Nanobody variants against a bacterial DNA-binding protein

The nanobody covered a surface of its target, a bacterial DNA-binding protein, made up of the N-terminal loop, the helix that follows it and the acidic C-terminal tail. All structures and binding outcomes here were computed, and none was measured.

Target sequence: MKTHTSLRQRFGARVRQLRKEKTDLSQEAFADKVGFARSYFGRVETGKANPSLDAIQTIAEGLGVEVSALFEDDD

Starting nanobody: EVQLVESGGGLVQPGGSLRLSCAASGFSIGDHVYIGWVRRAPGKGEELVARIRPSKGKTYYADSVKGRFTISADISKNTAYLQMNSLRVEDTAVYYCARALVATTDPDYFDIWGQGTLVTVSS

Numbering runs sequentially along each chain, without an antibody scheme. Each trial mutated the running best, initially the starting nanobody.

Trial 1 changed serine 28 to glutamate, valine 33 to asparagine, leucine 101 to tryptophan and threonine 104 to histidine. Predicted binding was weaker. Ser28 had rested against target Lys2, Val33 against target Thr5, and Leu101 against target Thr5, Gln9 and Ala13. The variant could not be placed reliably, leaving its contacts unknown.

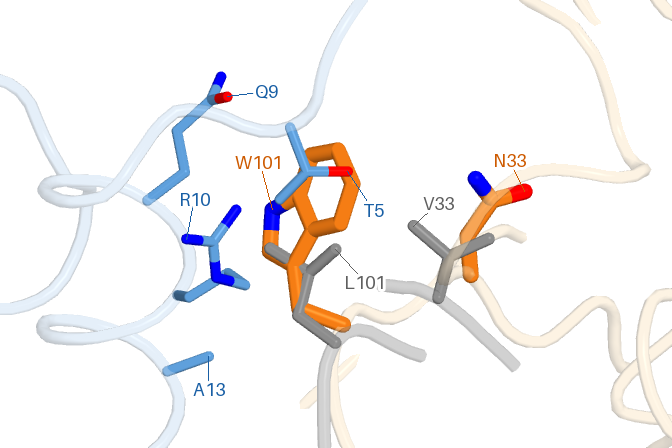
Leucine 101 to tryptophan and valine 33 to asparagine (old side chains gray, new orange) near target Thr5, Gln9, Arg10 and Ala13 (blue). Dashes in these pictures mark polar contacts in a single prediction; the text follows the consensus of the predictions, so the two can differ.

Trial 2 combined tyrosine 34 to alanine, leucine 101 to methionine, alanine 103 to tyrosine and tyrosine 109 to serine, and also weakened predicted binding. No dependable pose emerged, although alanine could not have kept the hydrogen bonds from Tyr34 to target Asp73 and Asp75.

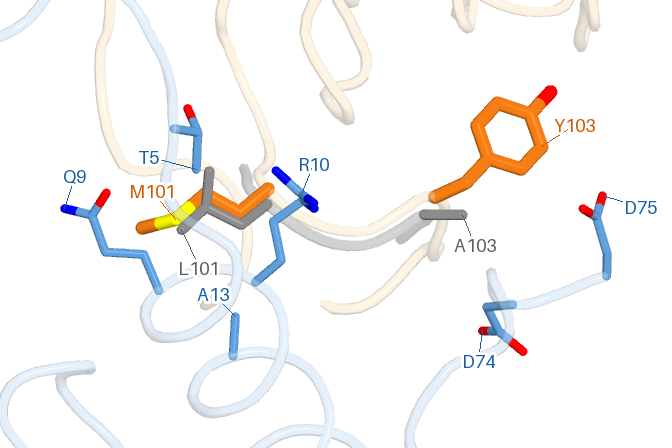
Alanine 103 to tyrosine and leucine 101 to methionine, with target Thr5, Gln9, Ala13, Asp74 and Asp75.

Trial 3 changed tyrosine 34 to arginine, arginine 99 to lysine, leucine 101 to tyrosine and tyrosine 109 to aspartate. Predicted binding became much stronger, making this the running best. Arg34 replaced hydrogen bonds with salt bridges to target Asp73 and Asp75, and Asp109 exchanged packing for a salt bridge to target Lys20. Tyr101 added contact with target Arg10 and a hydrogen bond to target Gln9, while Lys99 had no steady partner. Better charge matching plausibly helped, though no mutation was tested alone.

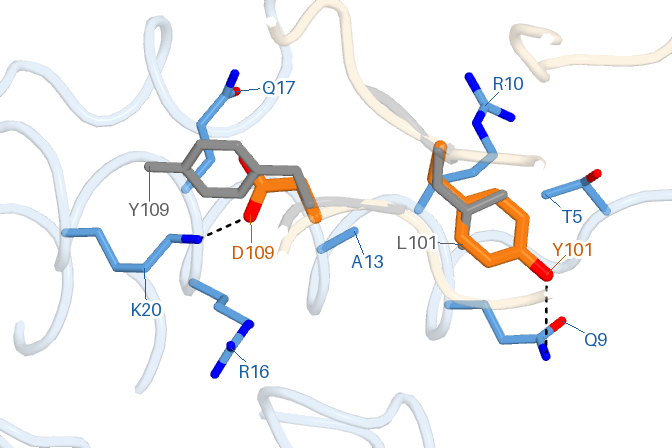
Leucine 101 to tyrosine and tyrosine 109 to aspartate, with target Gln9, Arg10, Gln17 and Lys20.

In trial 4, histidine 32 to glutamate, arginine 34 to tyrosine, arginine 53 to lysine and tyrosine 101 to leucine gave much weaker predicted binding. Position 34 lost both salt bridges, position 53 lost its bridge to target Asp75, and positions 32 and 101 lost their hydrogen bonds. Reduced positive charge facing the acidic tail may have contributed.

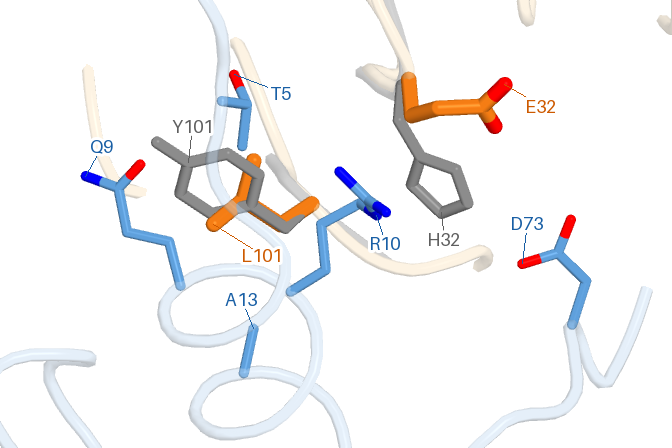
Tyrosine 101 to leucine and histidine 32 to glutamate, with target Gln9, Arg10 and Asp73.

Trial 5 paired lysine 56 to tyrosine with aspartate 109 to tyrosine. Binding was predicted to be much weaker, and the pose was uncertain. Lys56 had only grazed target Asp75, whereas Asp109 had formed a salt bridge with target Lys20 that neutral tyrosine could not supply.

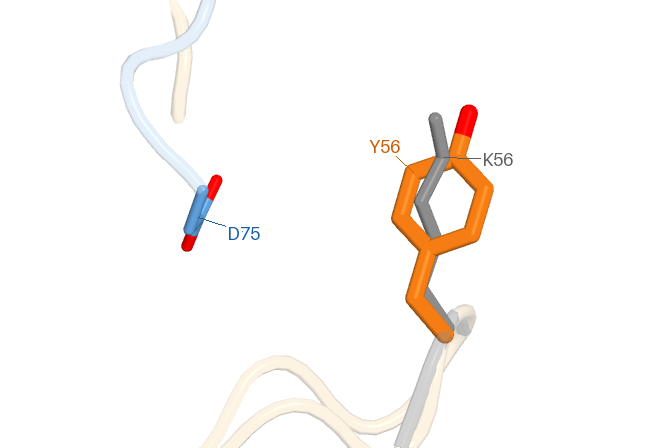
Lysine 56 to tyrosine near target Asp75, overlaid on the earlier pose.

Trial 6 took arginine 53 to lysine and tyrosine 101 to leucine, and predicted binding weakened. Lys53 bridged to target Asp73 but merely touched target Asp75, where arginine's broader charged group had paired with both. Leu101 gave up the contact with target Arg10 and the hydrogen bond to target Gln9.

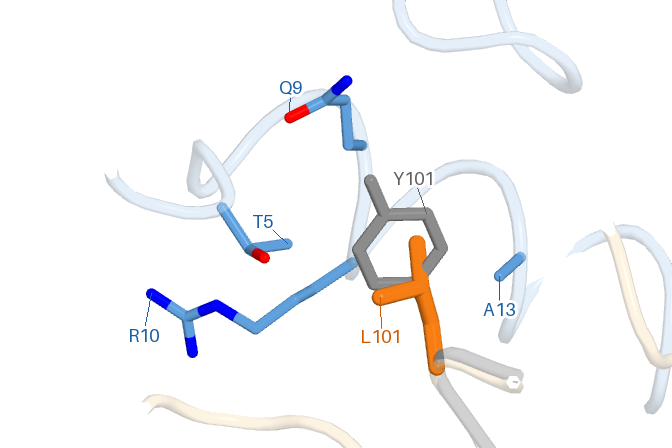
Tyrosine 101 to leucine beside target Thr5, Gln9, Arg10 and Ala13.

With serine 28 to alanine and aspartate 108 to proline, trial 7 showed much weaker predicted binding. Neither original residue had made substantial contact and the variant had no reliable placement, so contacts did not explain the result. Proline may have distorted CDR3.

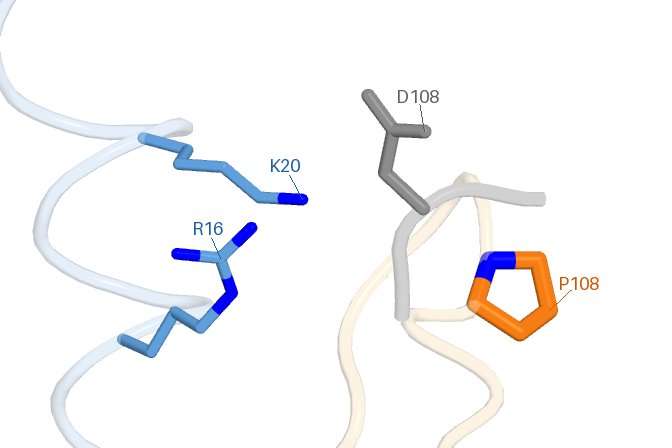
Aspartate 108 to proline near target Arg16 and Lys20, overlaid on the earlier pose.

Trial 8 joined glycine 30 to aspartate with tyrosine 101 to leucine. Predicted binding was stronger, and both mutations entered the running best. Leu101 again covered target Thr5, Gln9 and Ala13 without tyrosine's extra contacts. Asp30 had no steady partner, but neighbouring Asp31 gained hydrogen bonds to target Thr5. Replacing the flexible glycine may have settled CDR1 against the target's N-terminal loop.

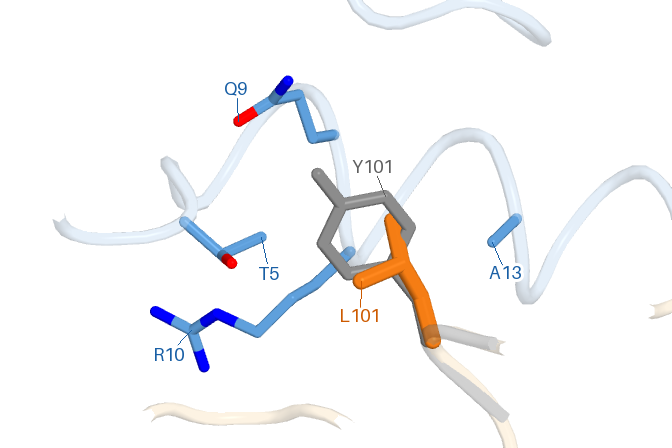
Tyrosine 101 to leucine among target Thr5, Gln9, Arg10 and Ala13.

Trial 9, serine 28 to aspartate and histidine 32 to tyrosine, left predicted binding about the same, and the running best stood. Asp28 formed a salt bridge with target Lys2, and Tyr32 reached beyond target Arg10 to target Thr5 and Asp73. Arg34 and Arg53 lost hydrogen bonds to the backbone of target Asp73, perhaps offsetting those gains.

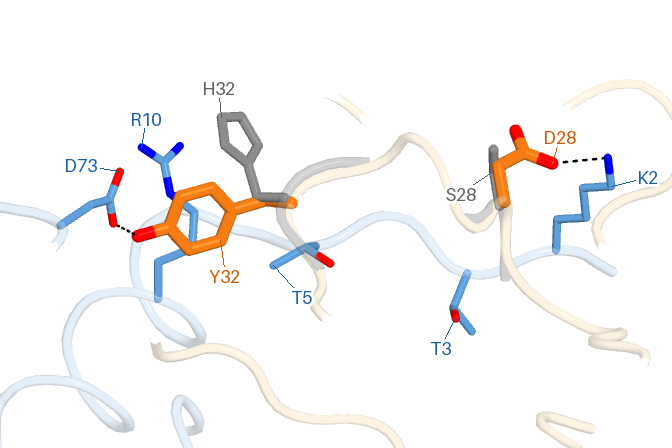
Histidine 32 to tyrosine and serine 28 to aspartate, with target Lys2, Thr5, Arg10 and Asp73.

Trial 10 changed arginine 53 to tyrosine and leucine 101 to histidine. Much weaker predicted binding followed. Tyr53 hydrogen-bonded to target Asp73 but could not keep the salt bridges. The more polar His101 lay against target Gln9 and Arg10, leaving target Thr5 and Ala13, and Asp31 lost its hydrogen bonds to target Thr5.

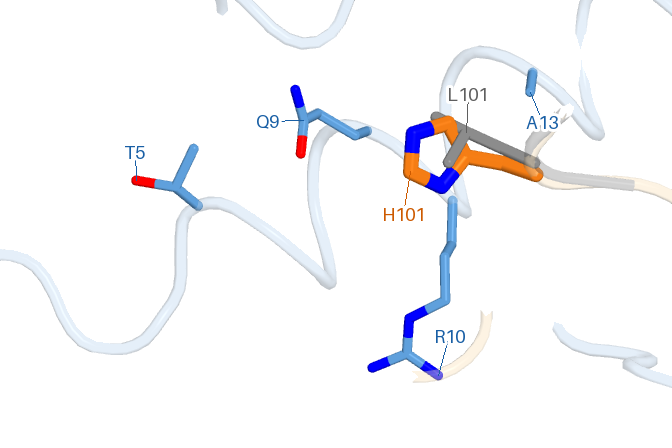
Leucine 101 to histidine beside target Thr5, Gln9, Arg10 and Ala13.

Trial 11 combined aspartate 31 to alanine, arginine 53 to lysine, threonine 104 to isoleucine and aspartate 106 to leucine. Predicted binding was far weaker, with no trustworthy pose. The mutations removed two carboxylates that may have mattered: Asp31 had bonded to target Thr5, and Asp106 had paired with target Lys20.

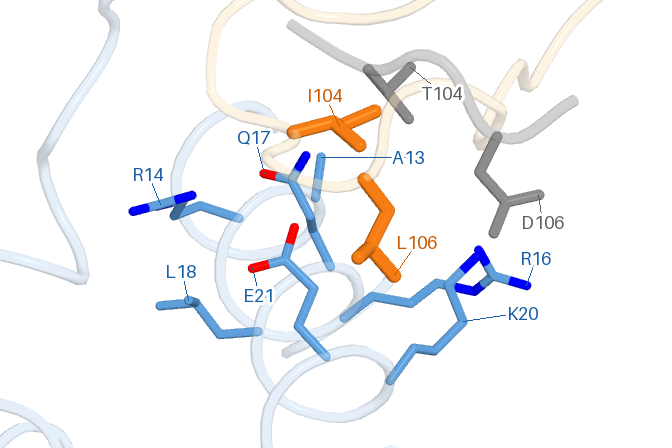
Threonine 104 to isoleucine and aspartate 106 to leucine near target Gln17 and Lys20, overlaid on the earlier pose.

In trial 12, aspartate 31 to isoleucine and histidine 32 to tyrosine left predicted binding essentially unchanged, and neither was kept. Ile31 lost the hydrogen bonds to target Thr5, while Tyr32 spread across target Thr5, Ser6, Leu7 and Arg10. The larger ring's packing may have compensated.

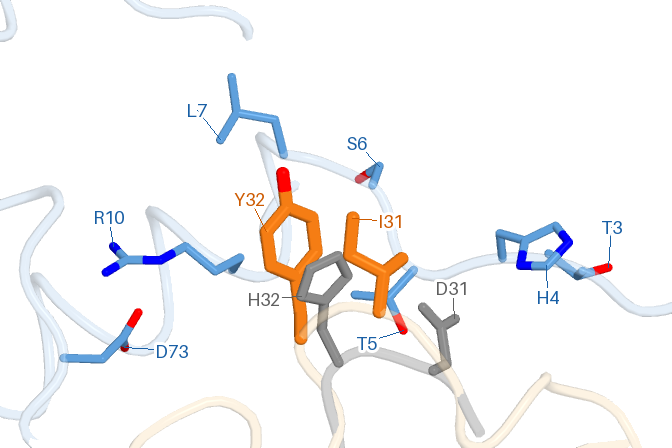
Histidine 32 to tyrosine and aspartate 31 to isoleucine, with target Thr5, Ser6, Leu7 and Arg10.

Trial 13 changed aspartate 108 to serine and aspartate 109 to leucine. Predicted binding strengthened, and this became the running best. Both aspartates had formed salt bridges with target Arg16 and Lys20. Now Ser108 hydrogen-bonded to target Lys20, and Leu109 lay against target Arg16, Gln17 and Lys20. These long side chains have nonpolar stems, and covering them may have been worth more than the lost charge pairs.

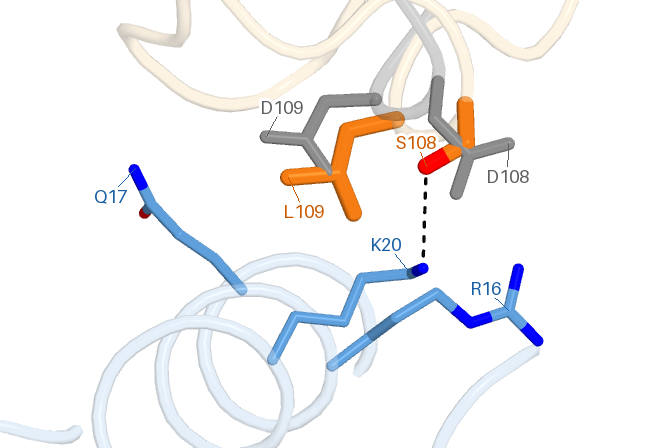
Aspartate 109 to leucine and aspartate 108 to serine, with target Arg16, Gln17 and Lys20.

Trial 14 paired glycine 26 to glutamine with arginine 53 to asparagine. Stronger predicted binding made it the running best. Gln26 added hydrogen bonds to the backbone of target Met1 and Thr3. Asn53 gave up the salt bridges but hydrogen-bonded to target Asp75, while nanobody Lys56 gained a bridge to target Asp73, possibly taking over part of the arginine's role.

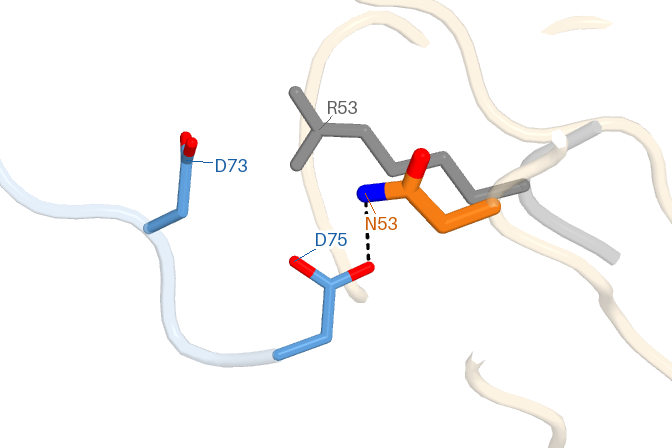
Arginine 53 to asparagine beside target Asp73 and Asp75.

Trial 15, valine 102 to asparagine and leucine 109 to lysine, made predicted binding much weaker. Val102 had sat against target Ala13, Arg14 and Gln17, with Leu109 further along the helix. The new pose was unreliable, but polar replacements probably suited this packing poorly, and target Arg16 and Lys20 could have repelled the lysine.

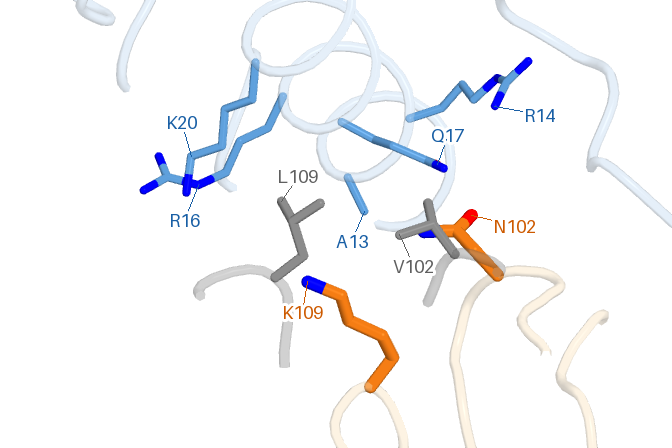
Valine 102 to asparagine and leucine 109 to lysine, with target Ala13, Arg14, Arg16, Gln17 and Lys20.

Trial 16 changed leucine 101 to threonine and serine 108 to asparagine. Predicted binding was far weaker, and the variant's placement was uncertain. Shorter threonine may have fallen short of target Thr5, Gln9 and Ala13, or asparagine may have disrupted the hydrogen bond to target Lys20.

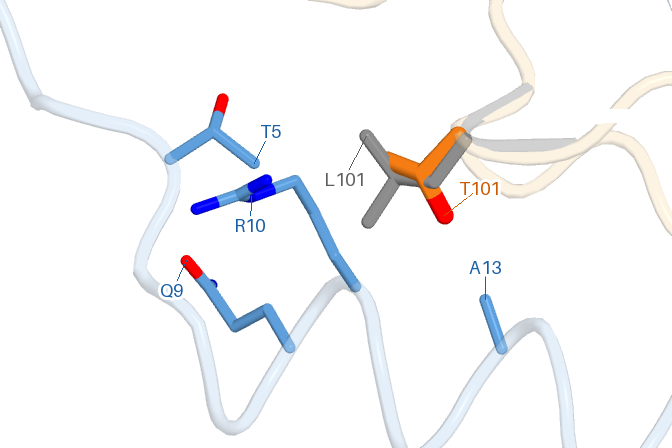
Leucine 101 to threonine near target Thr5, Gln9, Arg10 and Ala13, overlaid on the earlier pose.

The best design overall came from trial 14 and accumulated the mutations of trials 3, 8, 13 and 14, with position 101 back at leucine. Its interface was modelled with confidence, and its predicted binding was much stronger than that of the starting nanobody.

Final nanobody: EVQLVESGGGLVQPGGSLRLSCAASQFSIDDHVRIGWVRRAPGKGEELVARINPSKGKTYYADSVKGRFTISADISKNTAYLQMNSLRVEDTAVYYCAKALVATTDPSLFDIWGQGTLVTVSS

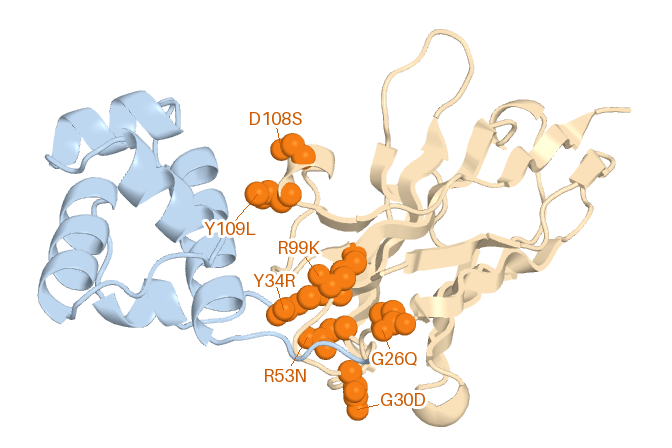
The final complex, with the target pale blue, the nanobody pale orange and side chains that differ from the start as orange spheres.

Mutations always came in groups, so preferences at single positions remain inferences. At the target's acidic tail, the predictions favored positive and hydrogen-bonding partners: nanobody Arg34 bridging target Asp73 and Asp75, supported by nanobody Lys56 and Asn53. At the target's N-terminal loop they favored hydrogen bonds from nanobody Gln26 and Asp31, with Asp30 alongside, although Ile31 was tolerated together with Tyr32.

Along the target's helix, the predictions favored aliphatic packing by nanobody Leu101, Val102 and Leu109, with nanobody Asp106 and Ser108 as polar partners for target Lys20. They argued against combinations that removed Arg34 or placed lysine or tyrosine at nanobody position 53, histidine or threonine at 101, asparagine at 102, proline at 108 or lysine at 109.